A tryptophan on a strand of the target, a bacterial multi-ubiquitin domain-containing protein, offers its broad ring to a 64-residue minibinder. Nothing here has been tested at the bench: every structure and every effect on binding is a model's prediction.

The target: MVRIDDRSYKVDDPVITGGQLLDKASKRPVDEYLIFQVLHNGQLEEIRLDETIELRKPGIERFITWRSDRSFRFVIDGRRFEWGAPVITGLKLKELAGVDPKSYGVWLEVRSAEDRPIADNESVDLQAPGVERFFTGKKTTTEG

The starting binder: QNSFRGSPRIYSPEEAMRRAMRRLARAIENGASREEIQDIISVLRQLFRVYLEMRERERRRRRQ

That tryptophan is W66. The binder, a leading loop followed by two helices, surrounds it with R19, A20 and R23 from the first helix and V43 from the second. The loop pairs backbone to backbone with the target's L44 and E46, while the second helix reaches the target's D5, D6 and R62.

Each mutant carries edits to the binder and is compared with the reference, the best design so far, initially the starting sequence.

## A lysine in the loop

How would you characterise binding after I10K? It is predicted to be unchanged. The binder's I10 rests against the target's Q43 and E45; lysine keeps only E45, and the pose shifts. A positive charge beside glutamate looks attractive, but no salt bridge appears, and the reference stays.

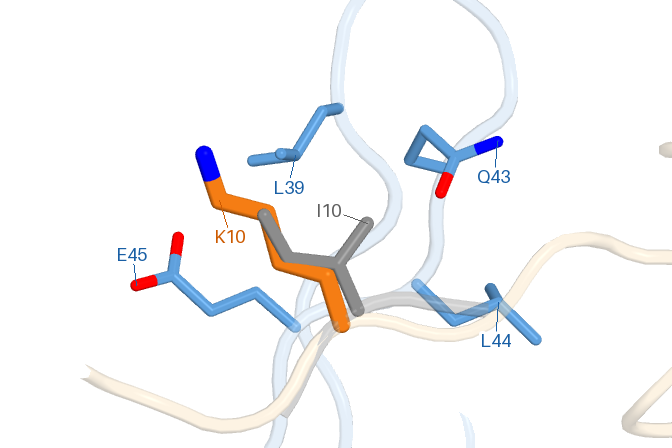
I10K near the target's Q43 and E45, with the old side chain gray, the new one orange and target residues blue. Each close-up shows one of several predicted models, with close polar atoms joined by dashes; the discussion ignores those that don't recur across predictions.

## The proline in the first helix

Does P13Q undermine what the reference does well? Yes, predicted binding falls sharply. The binder's P13 sits against the target's G42, and the mutant has no reliable pose. Proline is compact and restrains the backbone, so a long, flexible glutamine may spoil either the fit or the start of the helix.

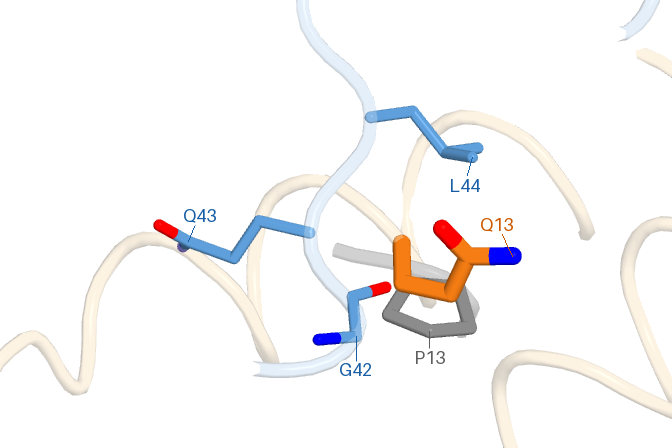
P13Q laid onto the earlier pose, near the target's G42, Q43 and L44.

## Positions 5 and 46

How is binding affected by R5K/Q46Y? Negatively, in the prediction. The binder's R5 has no lasting contact, whereas Q46 hydrogen-bonds to the target's D5 and lies against D5 and I64. A bulky tyrosine there is the likelier culprit, but two edits and an uncertain pose cannot settle it.

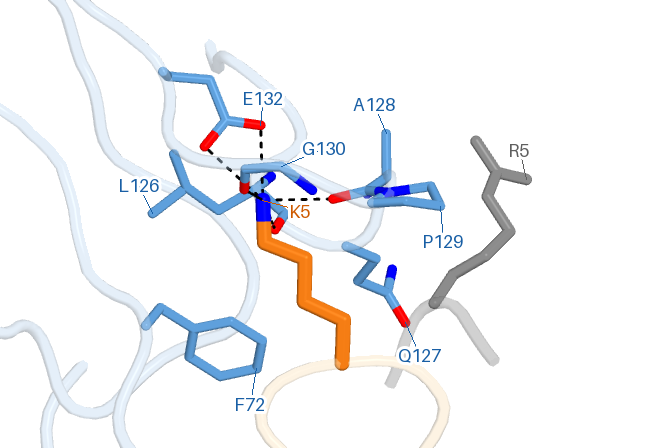
R5K with the target's F72, Q127 and P129 among the residues drawn.

## Ring beside ring

Does predicted binding drop with A20Y? No, it holds steady. Tyrosine touches the target's W66, as alanine did. The binder's A16 and L47 join in while R19 loses that contact, so the larger ring seems merely to redistribute the packing. We keep the reference.

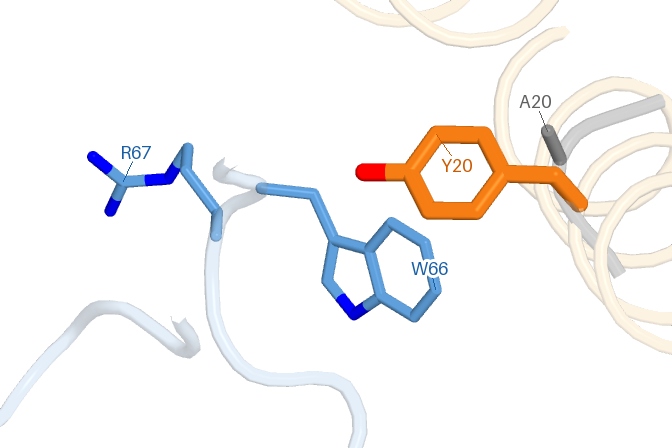
A20Y beside the target's W66 and R67.

## Facing two aspartates

Does Q46Y/R49H weaken or strengthen the grip? The model says it weakens it. In the reference, Q46 bonds to the target's D5 and R49 forms a salt bridge with D6. The mutant cannot be placed with confidence. Q46Y has now featured in two setbacks, though histidine, usually uncharged, is also a poor substitute in a salt bridge.

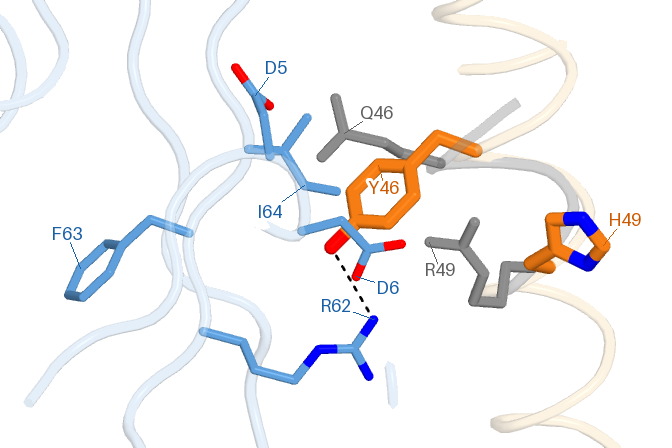
Q46Y/R49H near the target's D5, D6 and I64.

## Exchanging two arginines

What becomes of binding with R5W/R49K? It is computed to stay about the same. Position 5 still finds no stable partner, and K49 preserves the salt bridge to the target's D6 despite a shifted pose. Positive charge may be what counts at 49. Neither edit is kept.

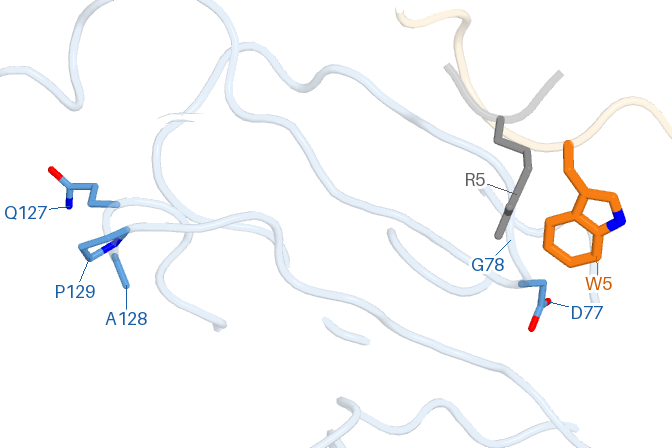
R5W with the target's D77, G78 and P129 among the residues drawn.

## Across the loop and second helix

Does R5N/R9G/V50F/R57M undercut the reference? Yes, it causes a large predicted loss, and no dependable pose emerges. In the reference, R9 pairs with the backbone of the target's E46, V50 fits against V38 and G42, and R57 bonds to the H40 backbone. Glycine could loosen the pairing, phenylalanine could crowd the fit, and methionine cannot donate that side-chain bond, but we cannot apportion blame.

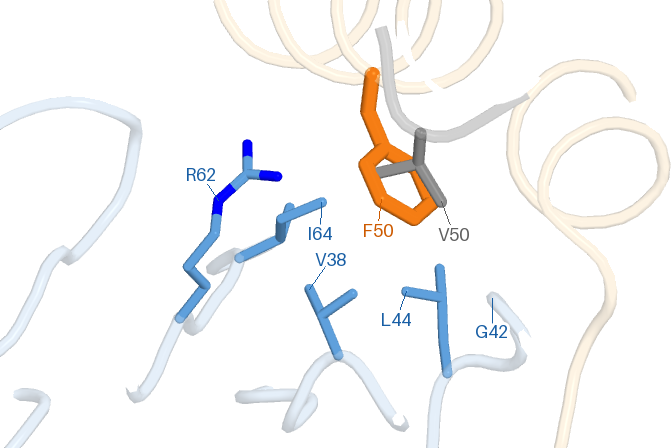
V50F near the target's V38, G42 and I64.

## A charge reversal in company

How does binding respond to R5W/P13A/V43N/E53K? Very badly, by prediction, and the pose is unresolved. The binder's P13 goes, polar asparagine replaces V43 against the target's W66, and lysine replaces the E53 that formed a salt bridge with R62. Any of these could hurt; R5W has already appeared in a harmless pair.

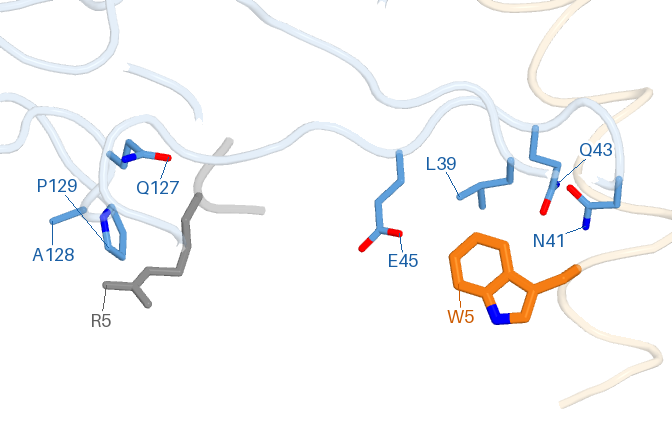
R5W laid onto the earlier pose, with the target's Q43, E45 and P129 among the residues drawn.

## Trimming a glutamate

Does E36A lower predicted binding? No, it stays level. Neither glutamate nor alanine at this second-helix position holds a contact with the target, so there is apparently little to lose. The starting design remains the reference.

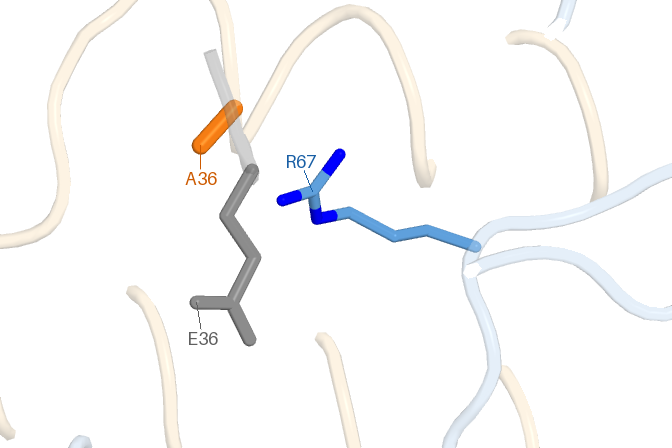
E36A with the target's R67.

## The tip and the paired backbone

Is the grip weaker or stronger with Q1N/Y11H? Stronger, the model predicts, and this becomes the reference. Position 1 makes no persistent contact either way. H11, like the tyrosine before it, touches the target's F36 and pairs with the L44 backbone. The contacts do not explain the gain, and neither edit can claim it alone.

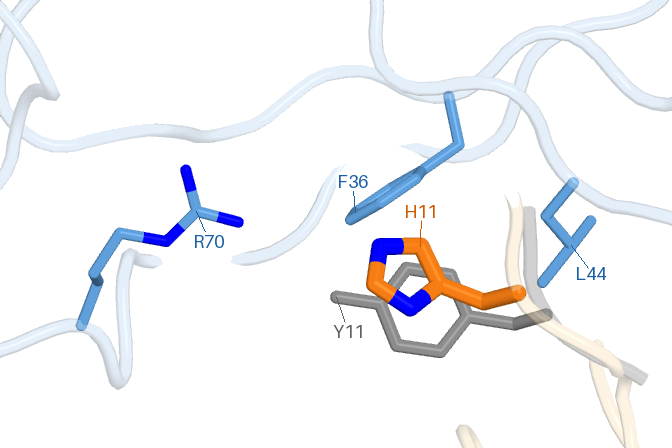
Y11H near the target's F36, L44 and R70.

## Glutamine in the first helix

How would you describe binding with R23Q? Improved, by prediction, so we carry the edit forward. Arginine bonded to the backbone of the target's R67 and lay against R67 and D69. Glutamine keeps the backbone bond and the D69 contact and adds a hydrogen bond to W66, which the binder's A16 now touches too. In this setting, the extra bond and one less positive charge near R67 plausibly help.

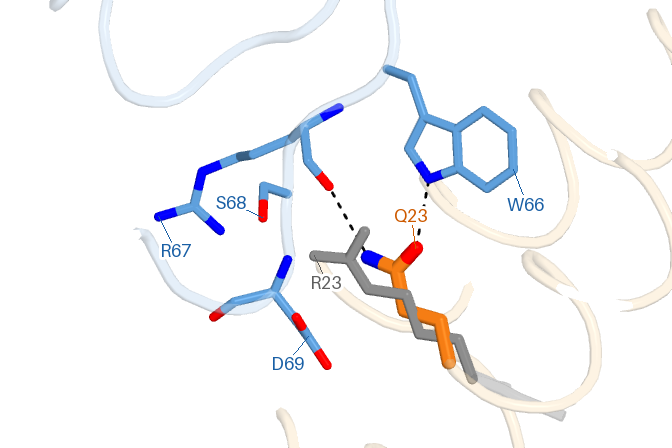
R23Q near the target's W66, R67 and D69, with the old binder laid onto the new pose.

## Proline in the loop

Does R5P undermine the reference? No, predicted binding keeps pace. Neither residue engages the target steadily. The binder's R26 approaches the target's R73 while R49 leaves R62, trading one like-charge pairing for another. The edit is not adopted.

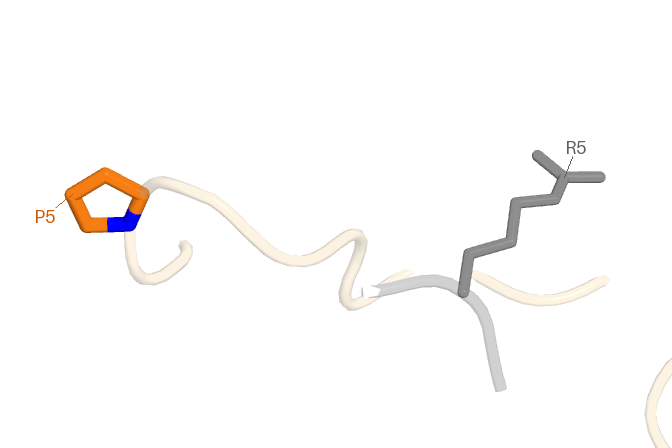
R5P with the old binder laid onto the new pose and no target residue close enough to draw.

## Around the tryptophan

How is binding affected by I10K/R19Y/A20M/Q23R? Positively, in the model, and all four edits enter the reference. K10 lies against the target's L39 and E45, where isoleucine touched Q43 and E45. Y19 retains contact with W66 and adds packing and a hydrogen bond to D69, while M20 takes alanine's place against W66. The restored R23 keeps the R67 backbone bond but gives up the bond to W66, and the binder's A16 loses that ring too.

Tyrosine and methionine offer broad surfaces that may suit tryptophan, but no single edit is isolated, and the gain need not mean that arginine beats glutamine.

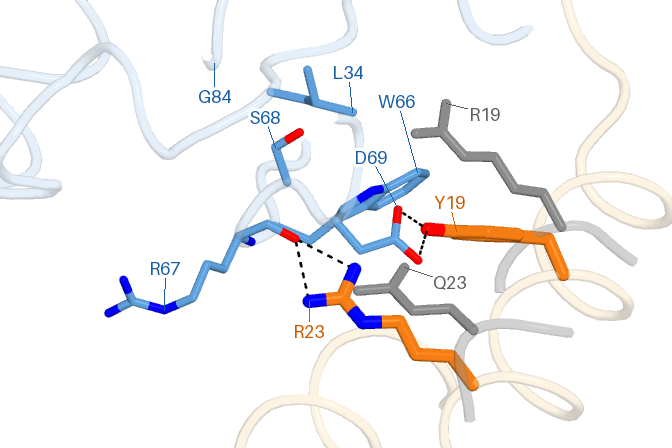
Q23R and R19Y near the target's W66, R67 and D69.

## The loop proline in a new setting

Does predicted binding drop if we make R5P now? No, it climbs, giving us a new reference. Where R5 had no regular partner, the P5 backbone hydrogen-bonds to the target's R70. The binder's F4 also bonds to R70 through its backbone, and S3 settles against D69 and R70. Proline may stiffen the loop in a useful shape. Since the same edit was neutral earlier, its value seems to depend on the surrounding sequence.

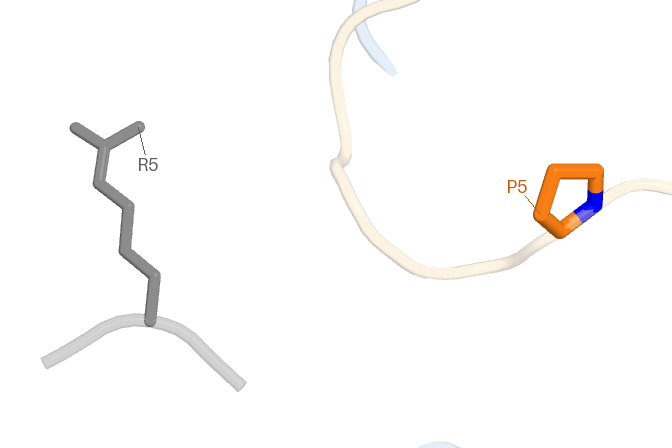
R5P with the old binder laid onto the new pose, without any target residue near enough to show.

## Leucine in the loop

Does S7L loosen or tighten the grip? It is expected to loosen it. Serine had no fixed contact; leucine reaches the target's W66, and the binder's H11 gains packing on F36 and L44. But the binder's S3 leaves D69 and R70, and F4 leaves F36. The new hydrophobic contact apparently costs more at the front of the loop than it earns.

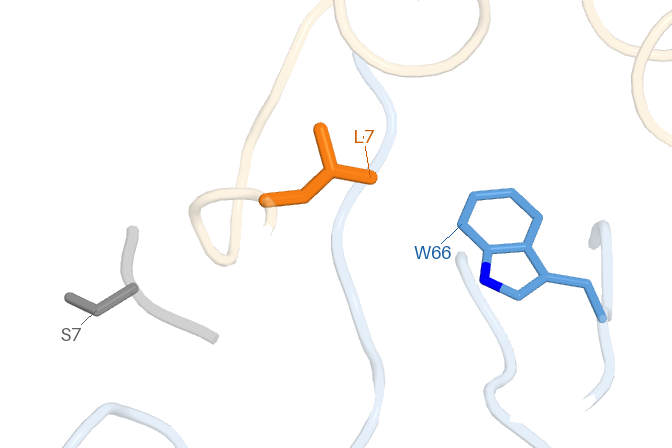
S7L beside the target's W66, with the old binder laid onto the new pose.

## Positions 13 and 23

What is the outcome for P13T/R23W? Predicted binding is severely impaired. T13 only grazes the target's G42, as proline did. W23 lies on W66 and R67 but loses arginine's bond to the R67 backbone and its D69 contact. The pose moves, and although the binder's H11 and M54 gain contacts, S3 and F4 lose their hold on R70. Either edit could be responsible.

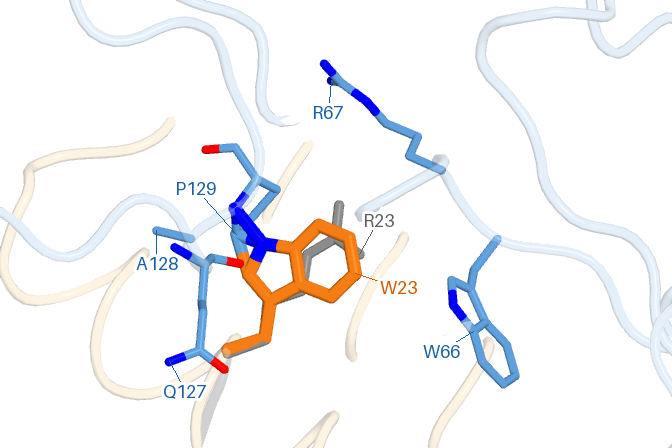
R23W near the target's W66 and R67, with the old binder laid onto the new pose.

## Leucine with a shorter side chain elsewhere

Does S7L/M54A erode what the reference does well? Yes, modelled binding suffers. L7 again reaches the target's W66, with the same losses at the binder's S3 and F4. In the second helix, M54 only brushed the target's N41, and alanine only brushes G42. Since S7L alone gives this pattern, it probably accounts for the decline.

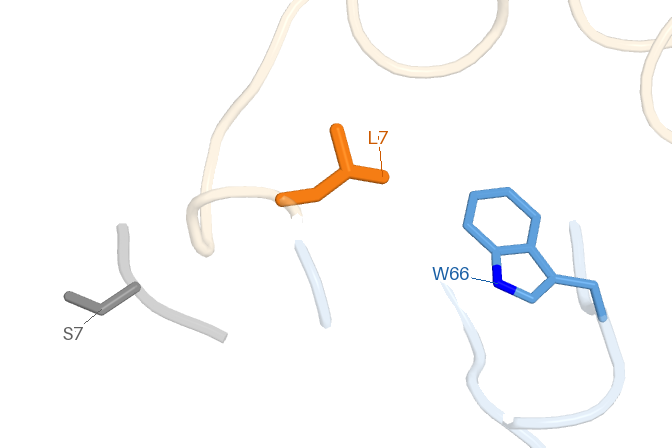
S7L and the target's W66, with the old binder laid onto the new pose.

## A smaller ring

How does Y19H affect binding? Hardly at all, the model suggests. Histidine gives up tyrosine's packing on the target's W66 and D69 but keeps the hydrogen bond to D69, whose salt bridge passes from the binder's R26 to R23. The polar link may matter more than ring size. Y19 stays.

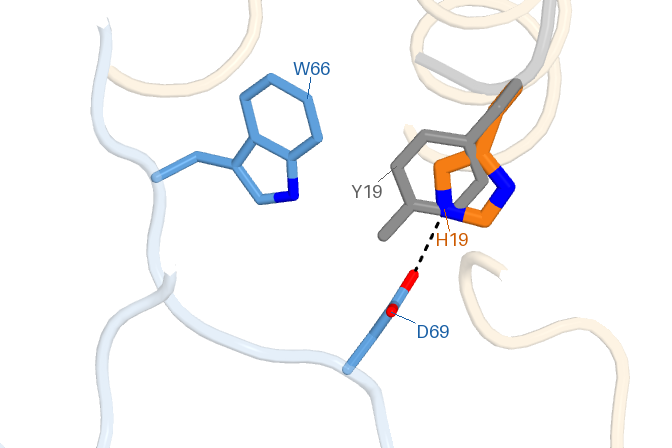
Y19H beside the target's W66 and D69.

## Four uncharged replacements

Does predicted binding fall with R9I/L47T/V50I/R57L? Yes, it drops. The binder's R9 bonded to the target's E46 backbone and formed a salt bridge with E51; isoleucine merely skims L44. T47 largely loses leucine's packing on W66, and L57 loses the bond to the H40 backbone, while I50 keeps valine's contacts with V38 and G42. The target's D69 also loses contacts with the binder's S3, Y19 and R26. The lost bonds and packing probably share the blame.

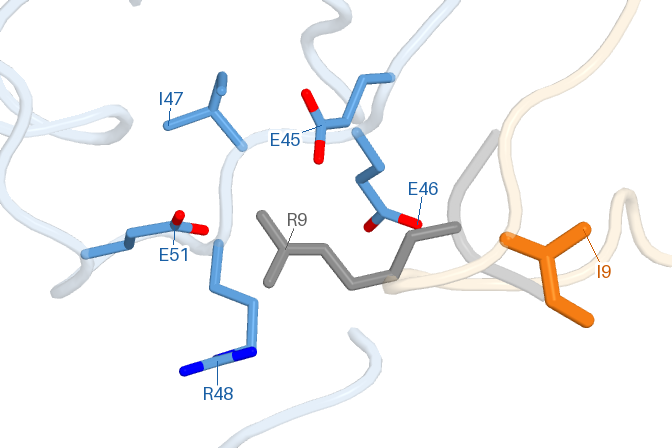
R9I near the target's E46, R48 and E51.

## What this target wants

The best design carries Q1N/R5P/I10K/Y11H/R19Y/A20M. It has a confidently modelled interface and is predicted to bind far better than the start.

Its sequence: NNSFPGSPRKHSPEEAMRYMMRRLARAIENGASREEIQDIISVLRQLFRVYLEMRERERRRRRQ

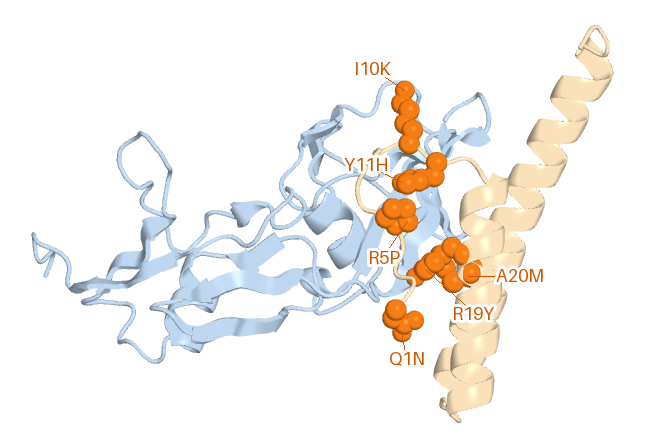
The final complex, with the target pale blue, the binder pale orange and side chains that differ from the start as orange spheres.

The predictions favor a mostly hydrophobic surround for the target's W66, supplied by the binder's F4, Y19, M20, V43 and L47, with polar partners beside it. Binder position 19 does well with tyrosine or histidine bonding to the target's D69, and position 23 with arginine or glutamine bonding to the R67 backbone.

They also favor a loop held in two places: the binder's S3, F4 and P5 at the target's D69 and R70, and R9 and H11 along the backbone of E46 and L44. Along the second helix, the favored designs keep Q46 for the target's D5, a positive residue at 49 for D6, compact V50 for V38 and G42, E53 for R62, and R57 for the H40 backbone, although these positions were changed only in combinations.

The predictions argue against replacing the binder's P13 or placing leucine at 7 and, less certainly, against tyrosine at 46, tryptophan at 23 or stripping the arginines from 9 and 57. Extra bulk against the target's W66 appears not to pay when it displaces the contacts around it.